# Fitting a nanobody to the loops of an archaeal methyltransferase

How does a binder grip a surface made mostly of loops? This site on an archaeal SAM-dependent methyltransferase mixes nonpolar side chains with exposed backbone. The first call for a close fit, while the second needs hydrogen-bond partners to replace displaced water.

Target: MPDEIATLYRIGTVVSVEGDLSTIRVEPDYVDGLYRIDTADYLDILFWIPLDRGVLRVHPHGDPERKLRGVFSTRSPVRPNPIGLTRVKLVSHDGATIVVRGLDALIDTAVVDIKIGEGPTHGN

Starting nanobody: QVQLQESGGGLVQAGGSLRLSCAASGSDLDFLYETWYRQAPGKQREWVATMVNGEYIGYASSVEGRFTLSRDNAKNTVYLQMNSLKPEDTAVYYCNLASRRGNYWGQGTQVTVSS

The two are predicted to dock like this:
């Protein structure tokens, strides 16, 4: 039997997507967690992907002729806990809302955590 | 909007093969997840296979080695090749395609495998 260990809380939601930009609205109880978020250039967004998760091996690059890899040797979201992790550029912050560039999450996705990320030393 | 057209189902004898197609048309065709589900009468919907961002494919253990998921980007079509079919594969098969903007479902196509 799988061992259940904790409850995840939705701390925010992807509320809109426009081009490569996504808007995340942080839930009222957690808005204070955004205090001074604008000092960061990059964030790591952790989000819950609502796909089935029952496989421990996947075919990389969508190629069935490639050898299977264990999901922990990949970044596939098809895994026991389908947590997405994406480094994004912080574009703006206003109240409960942040706008980010480069998030590959679907609209209405639950955000479960936000962490300061370190971007490249040079943007070249 | 996005419209999905599923096809390729039908009646086949055990051991046979079918290829299901899910053709997408519309204005939002940049899919991150392409999934097939199936549902037998009186049972819960069952996950079959998912392709993620063209990078990874996962299969349910009941179909691994027999079913192959693929995509033709030029035709905006996702395929499920089903080989070595068994009576227990009998179900309505549903295509589900998700982009950053929306989550789209097909109407389903019946697959019946006779012994």
């Amino acid at each position: 039997m799988p061992d259940e260990i904790a409850t995840l809380y939705r701390i925010g939601t992807v509320v809109s997507v426009e081009g490569d930009l996504s808007t995340i609205r942080v839930e009222p109880d957690y808005v204070d967690g955004l205090y001074r978020i604008d000092t960061a250039d990059y964030l790591d967004i952790l989000f819950w992907i609502p796909l089935d998760r029952g496989v421990l091996r996947v075919h990389p690059h969508g190629d069935p002729e490639r050898k299977l890899r264990g999901v922990f040797s990949t970044r596939s979201p098809v895994r026991p806990n389908p947590i997405g992790l994406t480094r994004v550029k912080l574009v703006s912050h206003d109240g409960a809302t942040i706008v980010v560039r480069g998030l590959d999450a679907l609209i209405d996705t639950a955000v479960v955590d936000i962490k300061i990320g370190e971007g490249p030393t040079h943007g070249n | 909007q996005v419209q999905l057209q599923e096809s390729g189902g039908g009646l086949v004898q055990a051991g046979g093969s079918l290829r299901l197609s899910c053709a997408a048309s519309g204005s939002d065709l940049d899919f991150l997840y392409e999934t097939w589900y199936r549902q037998a009468p009186g049972k819960q919907r069952e996950w079959v296979a998912t392709m993620v961002n063209g990078e990874y494919i996962g299969y349910a253990s009941s179909v691994e080695g027999r079913f192959t998921l693929s995509r033709d980007n030029a035709k905006n079509t996702v395929y499920l090749q089903m080989n070595s079919l068994k009576p227990e594969d009998t179900a309505v098969y549903y295509c589900n395609l998700a982009s950053r903007r929306g989550n789209y479902w097909g109407q389903g196509t019946q697959v019946t495998v006779s012994s």

Every structure and outcome here is computed from models of the interface rather than measured. Numbering is sequential along each chain. Swaps are always in the binder, and each mutant is built on and compared with the current lead, initially the starting nanobody.

## G58W

Binder G58, in CDR2, only grazes target V58. For predicted binding, G58W is detrimental. The mutant has no reliable pose to inspect, but tryptophan may simply be too large for the space.

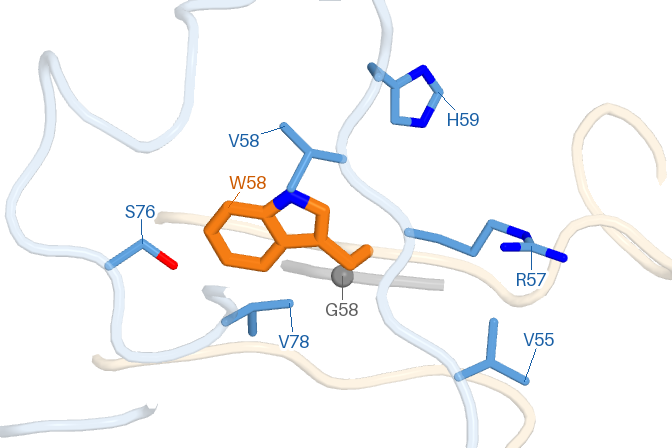
G58W, with the old residue gray, the new orange, and target residues including V55, V58 and V78 blue. In every panel, a dashed line is a polar contact in that particular model; the description keeps to bonds found in a majority of the models.

## L32F

Binder L32, in CDR1, rests against target L106. The L32F mutant is expected to lose affinity. Its placement is uncertain, so we can only suspect that a rigid ring fits less well than leucine, although both are nonpolar.

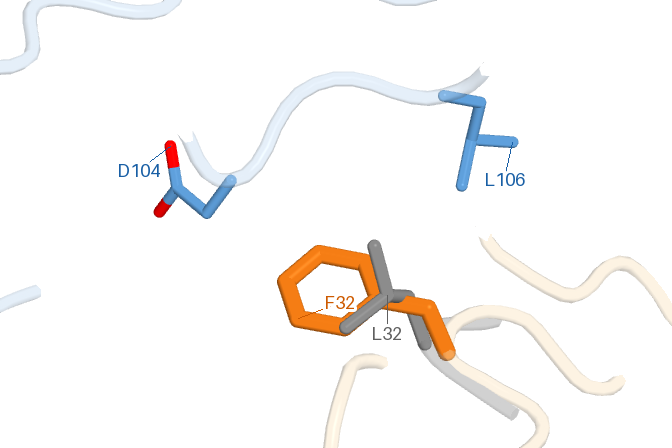
L32F beside target D104 and L106.

## S99D

Binder S99, in CDR3, brushes target L106. After S99D, modelled binding deteriorates. No dependable pose emerges, though a carboxylate near leucine could lose hydration without finding a partner.

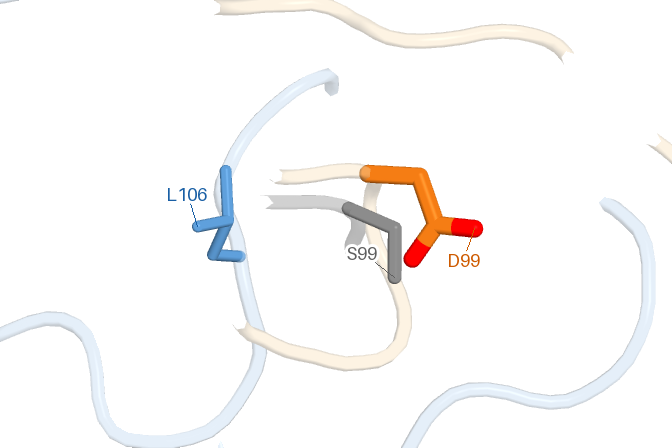
S99D beside target L106.

## V52A/G58R/Y59F

Binder V52 and Y59 lie against target P77 and H59, respectively, while G58 skims target V58. Set against the current lead, this mutant is predicted to be a far weaker binder. It cannot be placed with confidence. Crowding at position 58 would echo G58W, but the swaps are not separated.

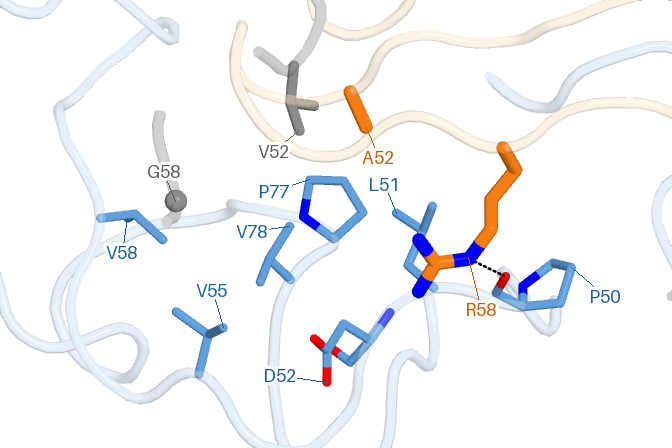
V52A/G58R near target V55, V58, P77 and V78.

## V52I/S99Y/G102F

Binder V52 meets target P77, while S99 and G102 lightly touch target L106 and I107. With these swaps, the complex is expected to form far less readily. All three add bulk, suggesting crowding, but there is no trustworthy pose to confirm it.

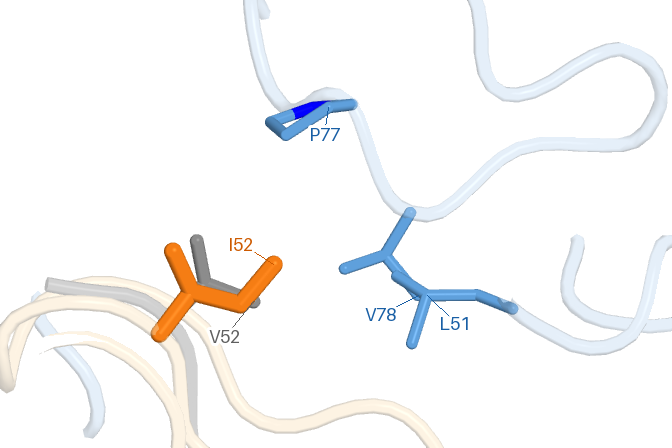
V52I near target L51, P77 and V78.

## L32I/E55R/R100S

Binder L32 touches target L106, and E55 pairs its backbone with target H61 and G62. Binder R100 lies on target V17 and hydrogen-bonds to target S22 and the backbones of G19, L103 and I107. The combination is highly detrimental to predicted binding. The pose is unresolved, but serine probably cannot span arginine's network. The starting nanobody remains the current lead.

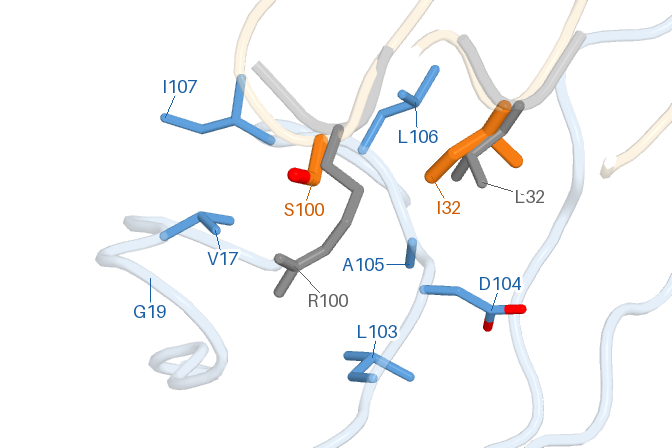
L32I/R100S near target V17, G19, L103 and L106.

## I57L/Y59L/R101K

Binder I57 pairs its backbone with target H59 and touches G62, while binder Y59 leans on that histidine. Binder R101 contacts target V17 and hydrogen-bonds to its backbone. The mutant is predicted to gain affinity and becomes the current lead.

L57 keeps the old contacts and adds packing against target H59 and P64. Binder T50, M51 and E64 also settle against target V78, G62 and H59, respectively. Since L59 makes only glancing contact and K101 loses the hydrogen bond, leucine's shape at 57 is a plausible, unproven source of the gain.

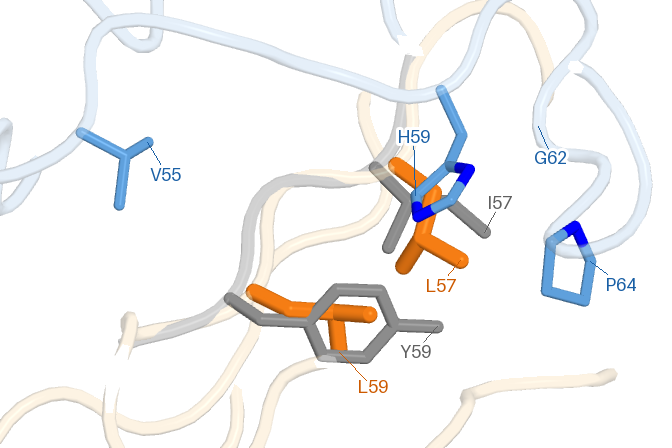
I57L/Y59L near target V55, H59, G62 and P64.

## Y33I

Binder Y33 covers a nonpolar patch formed by target I49, L51, P77 and L106. Modelled binding worsens after Y33I. Isoleucine scarcely reaches the patch, binder L32 leaves target L106, and binder Y56 leaves target V58 and P60. The cost may therefore involve loosening beyond position 33.

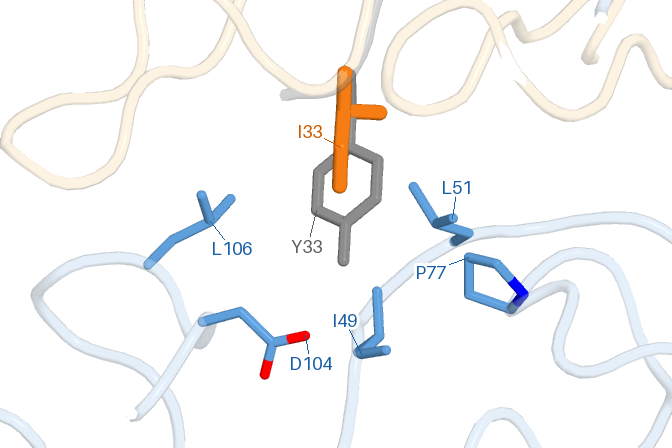
Y33I among target I49, L51, P77 and L106.

## D30N/L57I/G102N

Binder D30 has no lasting target contact, L57 lies along target H59, G62 and P64, and binder G102 grazes target I107. This mutant is a weaker predicted binder than the current lead. Neither asparagine finds a steady partner, I57 loses target P64, and binder Y33, T50 and M51 shed contacts. This fits a preference for leucine at 57 without isolating it.

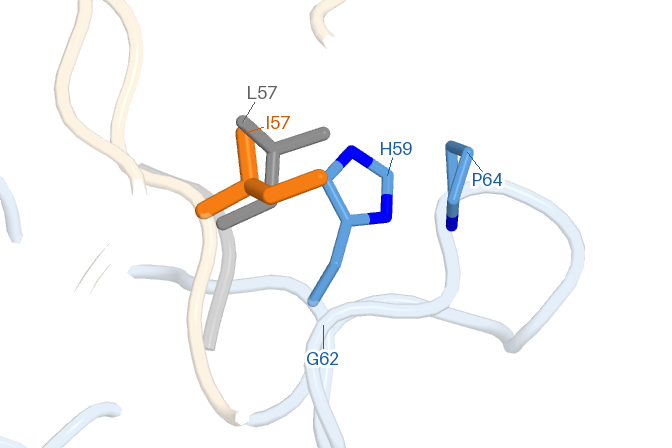
L57I beside target H59, G62 and P64.

## M51Q/E55R/R100K

Binder M51 touches target G62, E55 pairs with the target backbone at H61 and G62, and binder R100 holds its hydrogen-bond network. After these swaps, the complex is expected to form about as readily, and the current lead stays.

K100 keeps its bonds to target L103 and I107 but loses those to G19, L21 and S22. New bonds from binder Q51 and R55 to the backbones of target G62 and N124 may compensate. The backbone pairing at 55 survives the charge reversal.

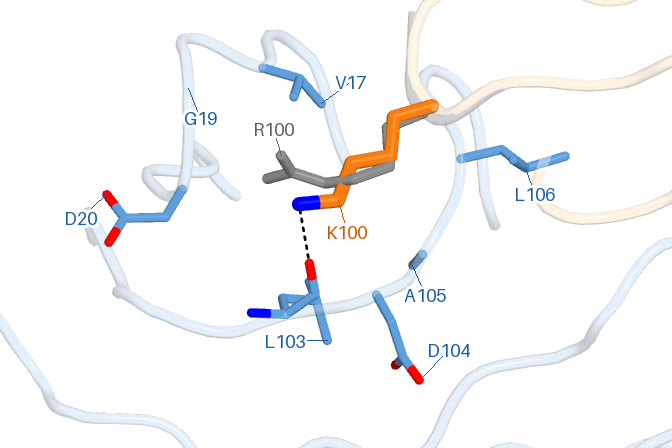
R100K near target V17, G19, D20 and L103.

## G58A

Binder G58 still makes only faint contact with target V58. As far as predicted binding goes, G58A is beneficial, and it joins the current lead. The new methyl group meets target V78, which binder T50 releases. Together with G58W, this suggests a space that accepts only a small side chain.

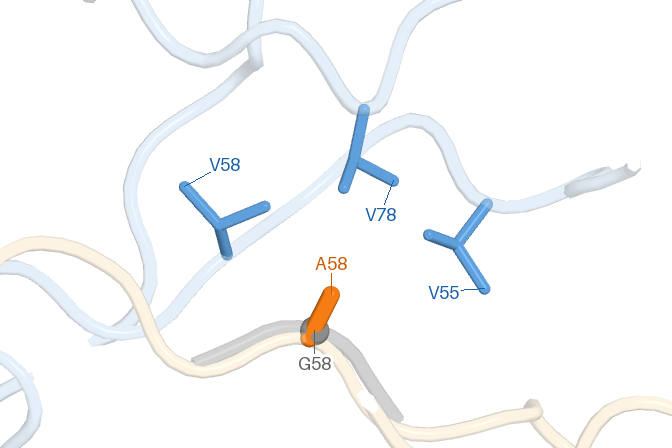
G58A near target V55, V58 and V78.

## Y33V

Binder Y33 now contacts target I49, P77 and L106. The Y33V mutant is expected to roughly keep the current lead's affinity, and it is not adopted. Valine only brushes target L51, and binder L32 and A98 lose target L106, while binder G54 gains a backbone bond to target G62. Y33I gains that bond too, on an earlier lead, so the contacts do not readily explain this tolerance.

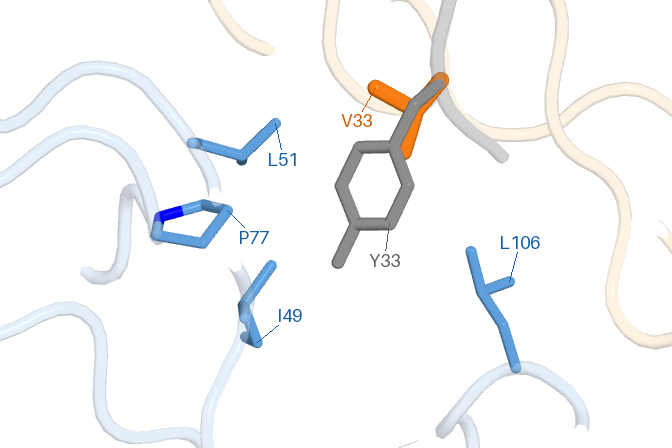
Y33V among target I49, L51, P77 and L106.

## Y33I/S99M/K101W

Binder Y33 covers the same patch, S99 skims target L106, and K101 rests on target V17. Computed binding deteriorates with these swaps. All three new side chains make only marginal contact. Binder L32 and A98 also lose target L106, and binder Y56 loses its bond to target R75, so the damage is probably distributed.

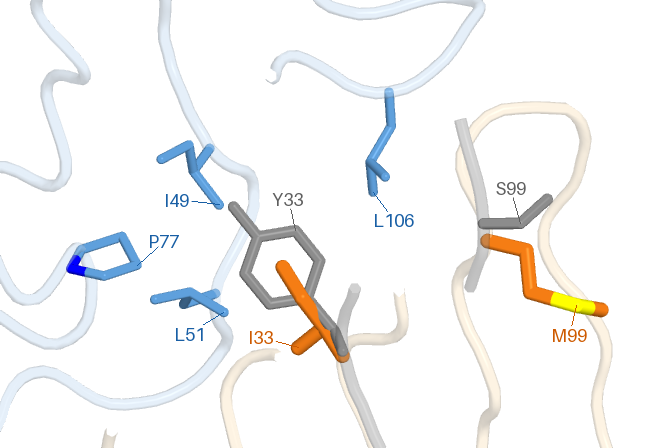
Y33I/S99M near target I49, L51, P77 and L106.

## Y33W/V52A/A98V

Binder Y33 touches target I49, sharing target P77 with binder V52 and target L106 with binder A98. This mutant is a stronger predicted binder than the current lead and replaces it.

W33 covers target I49, P50 and L51, while binder A52 and V98 keep their positions' partners. Binder L32 moves from target L106 to D104 and A105, and binder T50 regains target V78. Shrinking residue 52 may make room for the larger ring, but no swap can be credited alone.

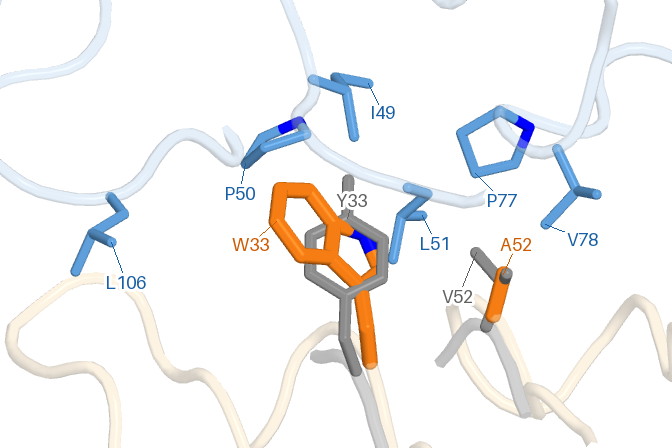
Y33W/V52A near target I49, P50, L51 and P77.

## A52Y/L59F/V98I

Binder A52 and V98 sit against target P77 and L106, while L59 grazes target V55 and H59. With these swaps, the complex is predicted to form less readily. Y52 and I98 keep those partners and F59 engages target H59. Despite further new contacts, binder L32 loses target D104 and A105, and binder W47 loses target D52. Extra bulk may shift the overall fit.

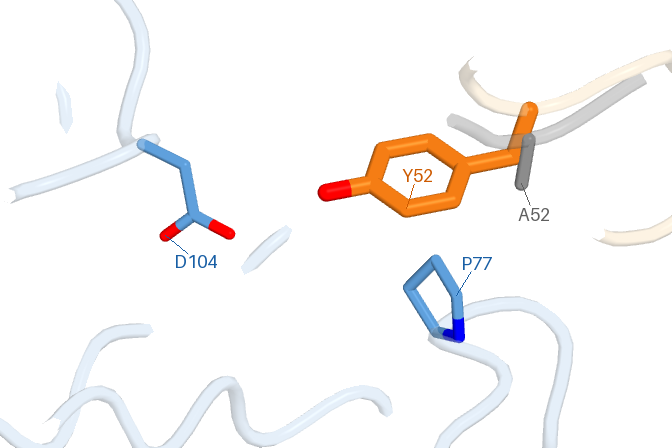
A52Y near target P77 and D104.

## L32M/Y56D/K101I

Binder L32 contacts target D104 and A105, and K101 meets target V17. Binder Y56 spreads over target V58, T74, R75 and S76, hydrogen-bonding to the R75 backbone. These swaps are strongly detrimental to predicted binding. D56 retains only target S76, M32 loses target A105, and I101 keeps target V17. Trading a broad ring for a short, charged group is the likeliest cause, though it is not tested alone.

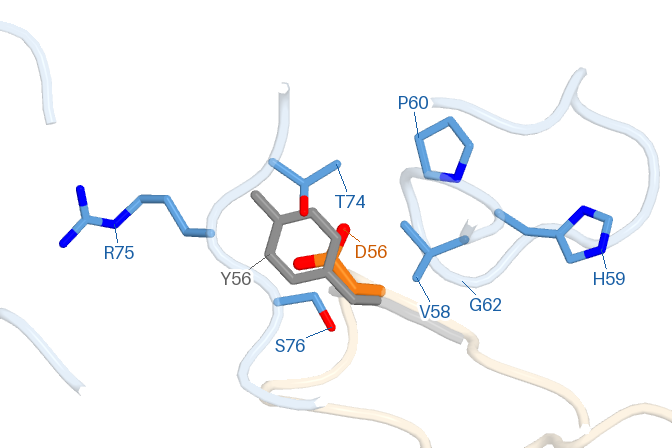
Y56D among target V58, T74, R75 and S76.

## The resulting design

The best design carries Y33W/V52A/I57L/G58A/Y59L/A98V/R101K. It is predicted to bind far better than the starting nanobody, with moderate confidence in the modelled interface.

Final nanobody: QVQLQESGGGLVQAGGSLRLSCAASGSDLDFLWETWYRQAPGKQREWVATMANGEYLALASSVEGRFTLSRDNAKNTVYLQMNSLKPEDTAVYYCNLVSRKGNYWGQGTQVTVSS

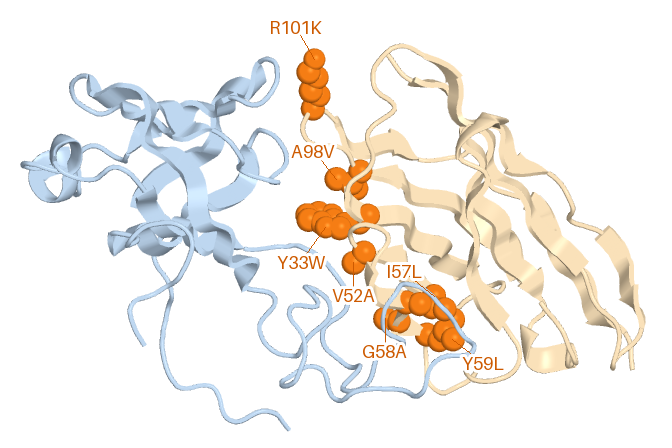
The final complex, with the target pale blue, the binder pale orange and the changed side chains as orange spheres.

## What this target wants

Along the target loop from H59 to P64, the predictions favor backbone pairing through binder positions 55 and 57, probably with leucine at 57. Between them, they support keeping the broad aromatic contact of Y56. Alanine at binder 58, facing target V78, is the only gain traced to a single swap.

Over the target's nonpolar patch, they favor binder W33, A52 and V98 as a set, with leucine retained at 32. Near target V17 and L103, binder position 100 appears to need a long hydrogen-bond donor: arginine, or lysine in at least one combination.

The predictions argue against bulk at binder 58, phenylalanine at 32, isoleucine at 33 and aspartate at 99. More tentatively, because the swaps come in groups, they disfavor enlarging position 52 or cutting 56 or 100 down to a short polar side chain.